# Mutating a minibinder against a Campylobacter Mur ligase family protein

Target sequence: MNFKQTLAKKEMFYKKISRFFMFAMYEKYKNVFCKTKNIQIIGTNGKGSTGRFLAMLLKQEGFLVGHYTSPHIFKFNERFWLNGTIVDDESLEQAHKILEDKMKQDLSRLSYFEYATFLALVLFEKCDYIVFEAGVGGEYDATSVFDKEFTIFTNIGFDHQELLGKTLKNIARTKLKAMKDKAIISSSQDLIVLNLAKHMALLKNSKLTIASFFQD

Starting binder: MLNVEAAKRFLKLVRDEIDNFGEEIEIFPDIEEEDVKEFFKEKKEELKEAYEIVEEADSEELKELIEDLQDEVDEKSEKYLKKWRKLKAEKNQ

All structures and effects described here were predicted by computation, and none was tested in the laboratory.

## Ala6Phe and Glu56Asp

Ala6Phe and Glu56Asp, applied to the starting binder, yielded a looser predicted binder. Ala6, in the first helix, lay against target Glu27, and phenylalanine also reached target Lys28. An aromatic ring may have suited these charged neighbors poorly. In the second helix, Asp56 lost a faint contact with target Arg109. The starting binder remained the current lead.

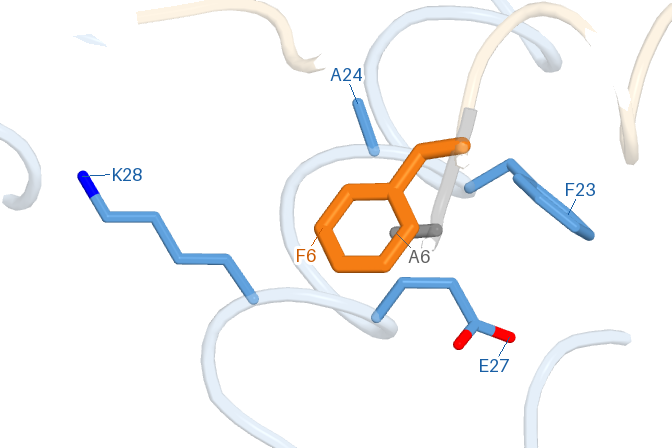
Ala6Phe beside target Glu27 and Lys28, with the old side chain gray, the new one orange and target residues blue. Each close-up shows one of several predicted models, with close polar atoms joined by dashes; the discussion ignores those that don't recur across predictions.

## Arg9Lys and Ala50Pro

With Arg9Lys and Ala50Pro, the modelled association seemed to improve. Lys9 kept the salt bridge to target Glu27 and added packing against target Phe23, whose ring can accommodate lysine's hydrocarbon stem. Pro50, in the second helix, touched target Phe20 as alanine had. Their individual contributions were unresolved, and both entered the current lead.

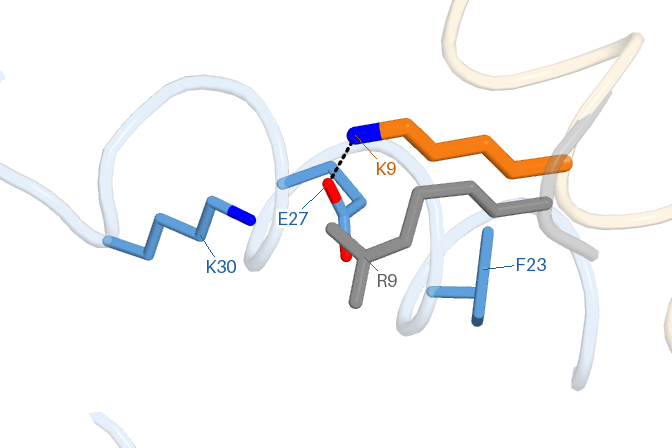
Arg9Lys with target Phe23, Glu27 and Lys30.

## Met1Glu and Phe10Tyr

With Met1Glu and Phe10Tyr, the binder likely ranked below the current lead in predicted affinity. Tyr10 met the same target residues as Phe10: Arg19, Phe20 and Phe23. Its hydroxyl may have been costly to bury in that largely nonpolar patch. The first residue merely traded a glancing contact with target Lys28 for one with Arg109. Neither mutation was kept.

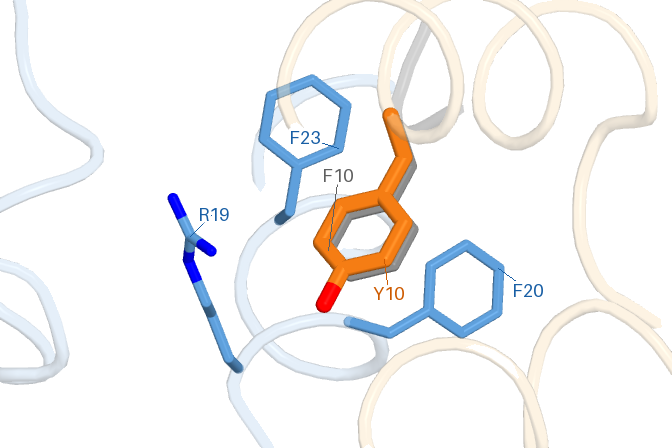
Phe10Tyr among target Arg19, Phe20 and Phe23.

## Glu23Lys, Ile27Val and Glu46Gln

Glu23Lys, Ile27Val and Glu46Gln yielded a binder predicted to be about equivalent to the current lead. Lys23 still rested on target Leu203, while the shorter Val27 kept target His199 but lost Leu203. Gln46 replaced a salt bridge to target Arg19 with a hydrogen bond, suggesting that a neutral partner could serve there. The current lead was unchanged.

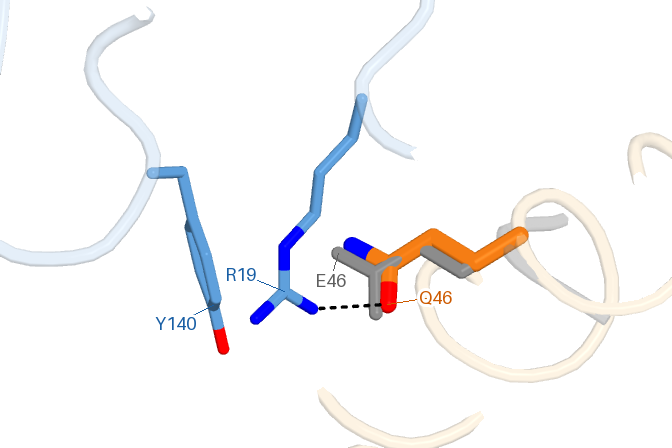
Glu46Gln near target Arg19 and Tyr140.

## Leu2Ile, Asn20Leu and Glu46Gln

With Leu2Ile, Asn20Leu and Glu46Gln, the predicted association appeared to strengthen. Near the binder's N-terminus, Leu2 had only grazed target Phe20, whereas Ile2 nestled against target Phe20, Phe21, Ala24 and Met25. Binder Leu20 turned a marginal contact with target Leu203 into packing on Leu203 and Lys204. Gln46 again hydrogen-bonded to target Arg19. Better nonpolar coverage was a plausible cause, and all three were carried forward.

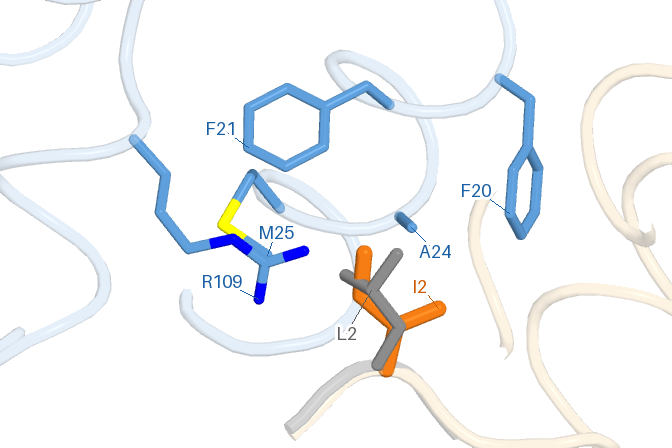
Leu2Ile with target Phe20, Phe21, Ala24 and Met25.

## Asp30Asn, Asp35Met and Glu49Gly

With Asp30Asn, Asp35Met and Glu49Gly, the binder likely stood alongside the current lead in computed affinity. Both aspartates gave up salt bridges to target Arg173, although Met35 packed against Arg173 and Asn170. Gly49 lost hydrogen bonds to target Ser18 and the backbone of Arg19 and Phe20. These polar links may have added little, or the new packing compensated. The mutations were set aside.

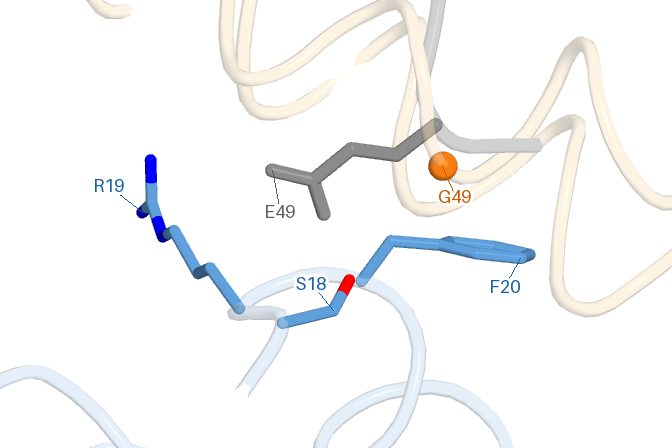
Glu49Gly beside target Ser18, Arg19 and Phe20.

## Asn3Asp and Pro50Ala

Asn3Asp and Pro50Ala yielded a tighter predicted binder. Binder residue 3 had no stable target contact either way, and the restored Ala50 touched target Phe20 as proline had. The contacts did not explain the gain, though alanine generally suits a helix better than proline. This design became the current lead.

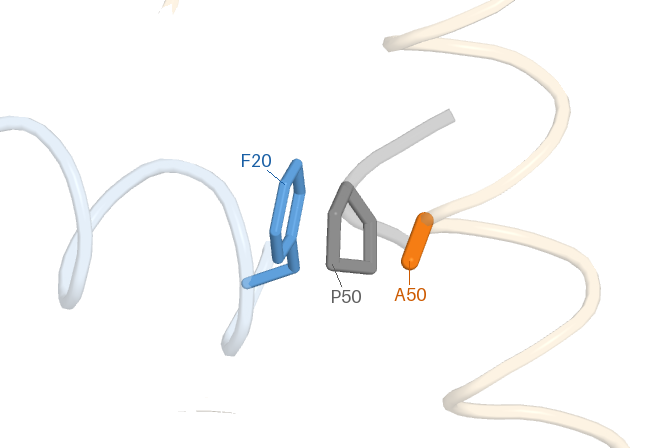
Pro50Ala against target Phe20, with the old binder superimposed on the new pose.

## Glu17His and Ile53Glu

With Glu17His and Ile53Glu, the modelled association seemed to deteriorate sharply. His17, in the first helix, abandoned the salt bridge to target Arg19 for contacts with Glu139 and Tyr140. Ile53 had covered target Phe20 and Phe21; glutamate lost Phe20 while reaching target Ser18 and Arg109. Breaking an ion pair and placing charge beside aromatic rings could each have hurt. Both were discarded.

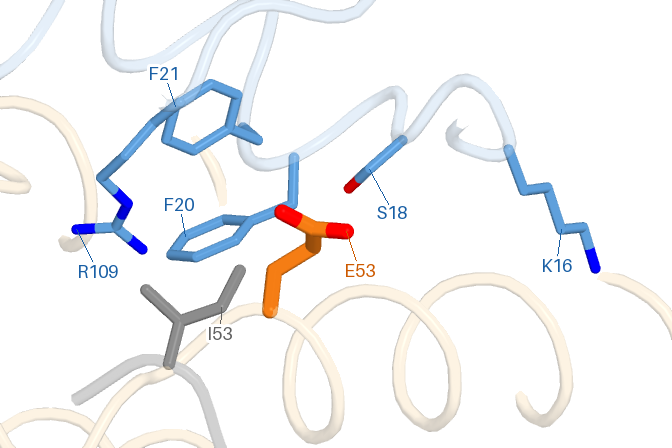
Ile53Glu near target Ser18, Phe20, Phe21 and Arg109.

## Leu13Ala, Glu23Asp and Ile53Val

With Leu13Ala, Glu23Asp and Ile53Val, the binder likely fell far below the current lead in predicted affinity. Ala13 no longer reached target Phe23, and Val53 held target Phe20 but lost Phe21. Binder residue 23 stayed at the fringe of target Leu203. The smaller side chains probably left the aromatic patch underpacked, and none was retained.

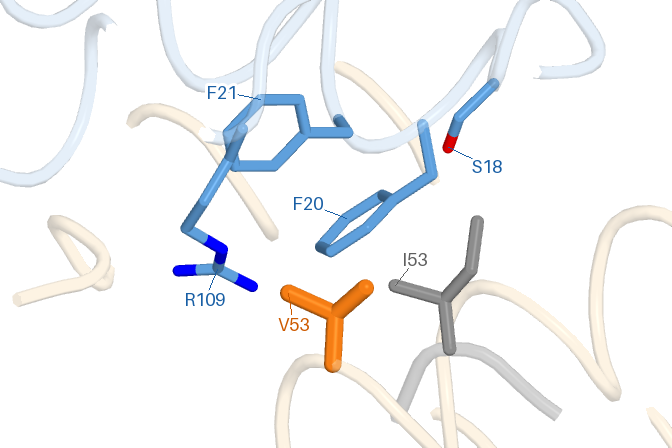
Ile53Val with target Phe20 and Phe21.

## Glu17Gln and Asp30Glu

Glu17Gln and Asp30Glu yielded a much looser predicted binder. Gln17 lay on target Tyr140 and, lacking a charge, lost the salt bridge to target Arg19. In the loop between the helices, Glu30 packed on target Lys169 in place of a backbone hydrogen bond. Since Asp30Asn had been tolerated in another combination, suspicion fell more on position 17. The current lead stayed.

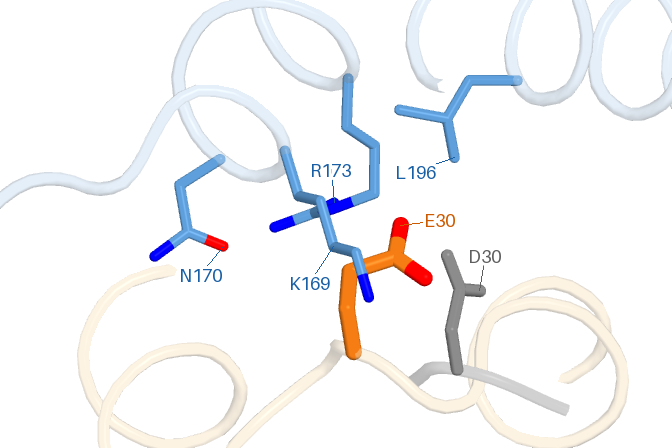
Asp30Glu near target Lys169, Asn170 and Arg173.

## Ala6Arg and Glu24Ile

With Ala6Arg and Glu24Ile, the predicted association appeared to worsen greatly. No reliable binding arrangement emerged, so the new contacts were unknown. Binder Ala6 had fitted against target Ala24 and Glu27, where arginine may have been too bulky. Binder Glu24 had rested on target Leu203. Neither mutation was adopted.

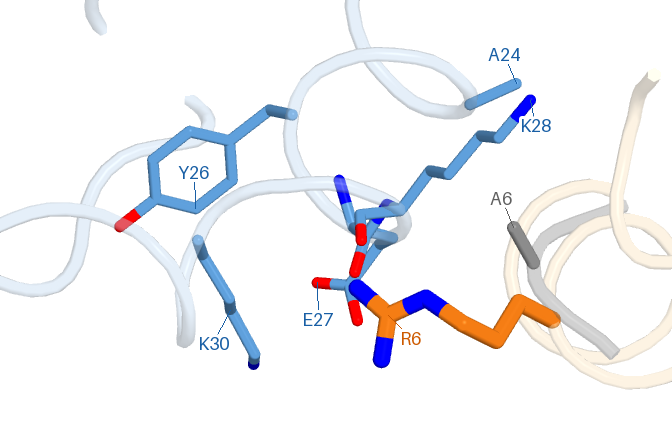
Ala6Arg near target Ala24 and Glu27, with the variant superimposed on the earlier design's pose.

## Ile2Met, Leu13Tyr and Glu17Asp

With Ile2Met, Leu13Tyr and Glu17Asp, the binder likely ranked well below the current lead in modelled affinity. Met2 kept target Phe20 but lost Phe21 and Ala24, and Tyr13 left target Phe23. Asp17 paired with target Arg173 and Lys177 instead of Arg19, hinting that the first helix had shifted. Charge alone apparently could not preserve the arrangement, and the design was dropped.

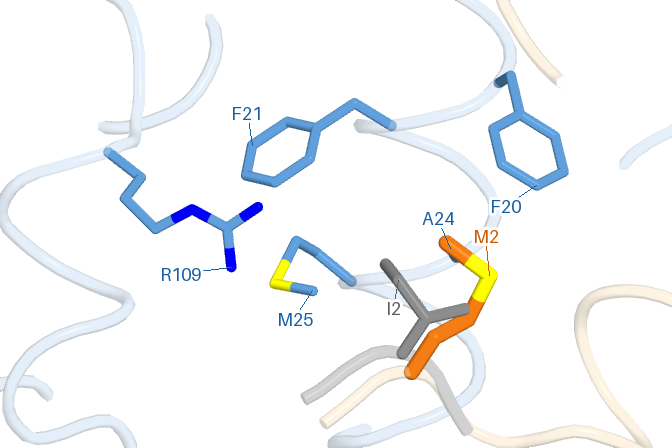
Ile2Met with target Phe20, Phe21 and Ala24.

## Glu23Phe and Phe28Gly

Glu23Phe and Phe28Gly yielded a binder with about the same predicted affinity as the current lead. The binder's new Phe23 only skimmed target Leu203, as glutamate had. In the loop, Gly28 surrendered packing against target His199 and Leu203. Losing a whole ring so cheaply suggested that this edge was secondary. The current lead was retained.

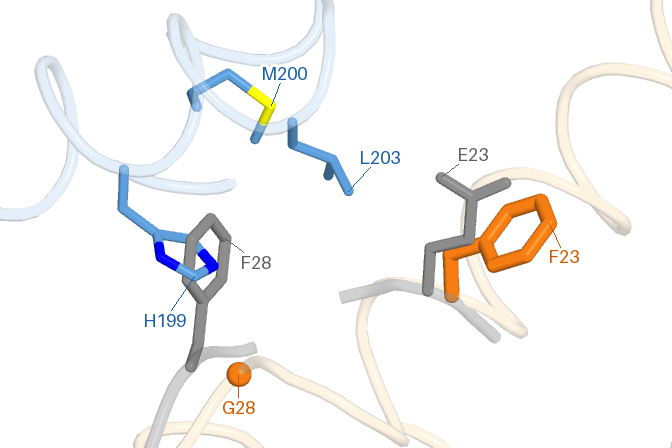
Phe28Gly and Glu23Phe near target His199, Met200 and Leu203.

## Glu32Asp and Glu49Asn

With Glu32Asp and Glu49Asn, the computed association seemed to improve. Asp32, in the loop, preserved a salt bridge to target Lys169, and Asn49 preserved a hydrogen bond to target Ser18. Elsewhere, binder Glu24 replaced Asp35 as the partner of target Arg173, and binder Lys43 paired with target Glu139. Shorter side chains may have made the same bonds with less loss of flexibility. Both joined the current lead.

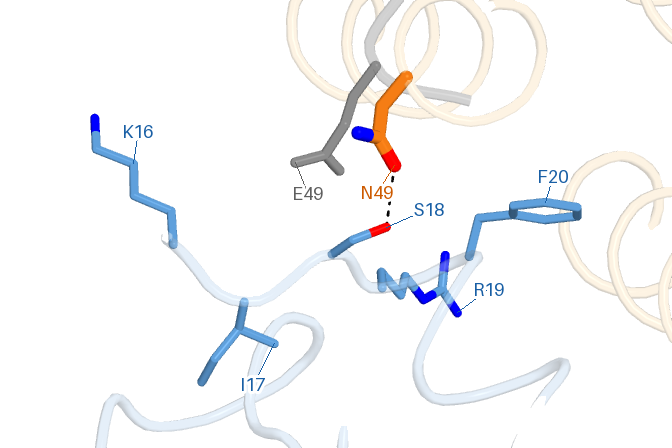
Glu49Asn beside target Ser18, Arg19 and Phe20.

## Glu17Arg, Leu20Val and Glu24Asn

With Glu17Arg, Leu20Val and Glu24Asn, the binder likely ranked far beneath the current lead in predicted affinity. Arg17 lost target Arg19 and lay against target Lys204, another positive charge. Val20 kept target Leu203 but lost Lys204, while Asn24 gave up both target Arg173 and Leu203. Charge pairing and packing probably suffered together, and the mutations were rejected.

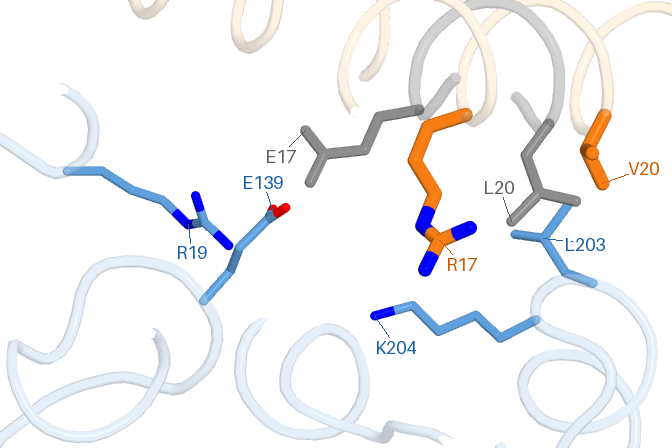
Glu17Arg and Leu20Val with target Arg19, Glu139, Leu203 and Lys204.

## Ala6Glu, Phe10Met and Leu20Phe

Ala6Glu, Phe10Met and Leu20Phe yielded a far looser predicted binder, whose position on the target was too uncertain to interpret. Going by the earlier contacts, Glu6 would have placed a larger, acidic group beside target Glu27, and Met10 would have removed a ring from the target's aromatic patch. The binder's new Phe20 might have crowded target Leu203. None was kept.

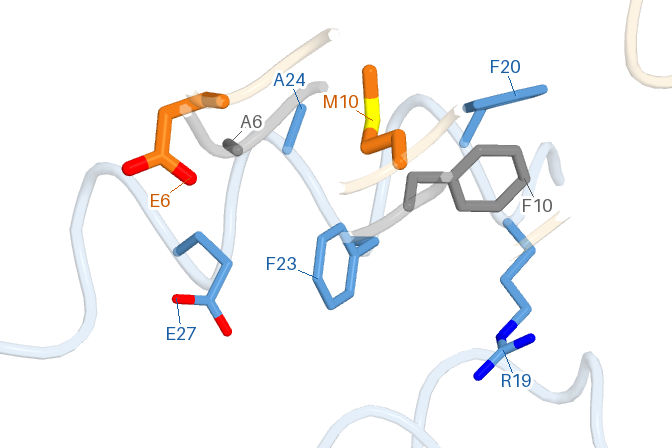
Phe10Met and Ala6Glu near target Arg19, Phe20, Phe23, Ala24 and Glu27.

## Glu23Met and Ala50Leu

With Glu23Met and Ala50Leu, the modelled association seemed to weaken greatly. Met23 gained packing on target Leu203, and Leu50 still touched target Phe20. However, binder Ile2 lost target Phe21, and Ala6 lost target Glu27. Position 23 had tolerated lysine and phenylalanine, so the bulkier Leu50 may have wedged the interface apart. The current lead stood.

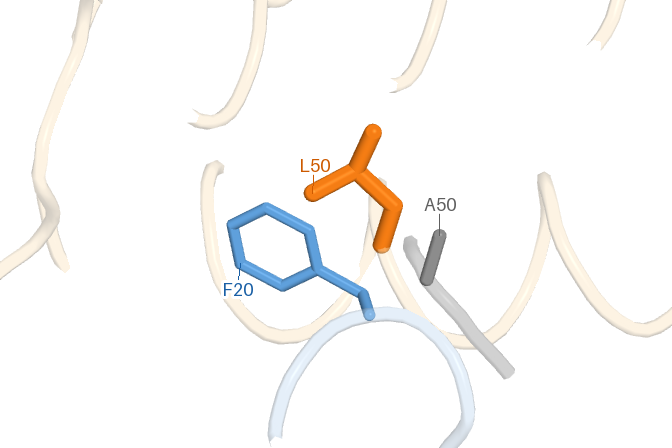
Ala50Leu against target Phe20.

## What the predictions favor

The best design came from the Glu32Asp and Glu49Asn step and also carried Leu2Ile, Asn3Asp, Arg9Lys, Asn20Leu and Glu46Gln. It was predicted to bind far better than the starting binder, with a confidently modelled interface.

Final binder: MIDVEAAKKFLKLVRDEIDLFGEEIEIFPDIDEEDVKEFFKEKKEQLKNAYEIVEEADSEELKELIEDLQDEVDEKSEKYLKKWRKLKAEKNQ

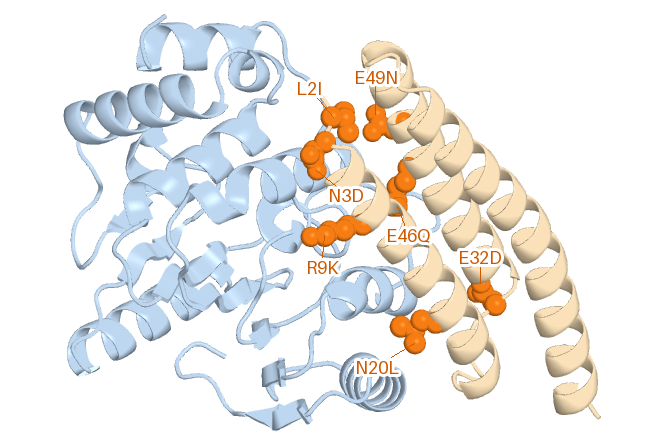
The final complex, with the target pale blue, the binder pale orange and side chains differing from the start as orange spheres.

Mutations always came in groups, so each preference is an inference. The predictions favor close nonpolar packing over target Phe20, Phe21 and Phe23, supplied by binder Ile2, Phe10, Leu13 and Ile53, with small residues at binder positions 6 and 50. Binder Leu20 extends that packing to target Leu203 and Lys204.

Among polar contacts, they most consistently favor binder Glu17 facing target Arg19, since every replacement appeared in a much poorer design. Binder Lys9 suits target Glu27, Glu24 suits Arg173, and Asp32 suits Lys169, while neutral amides at binder positions 46 and 49 serve target Arg19 and Ser18. Binder positions 23 and 28 look more forgiving.

The changes to avoid are enlarging Ala6, putting leucine at position 50, replacing Glu17, and shrinking or adding polarity to the side chains that cover the target's phenylalanines.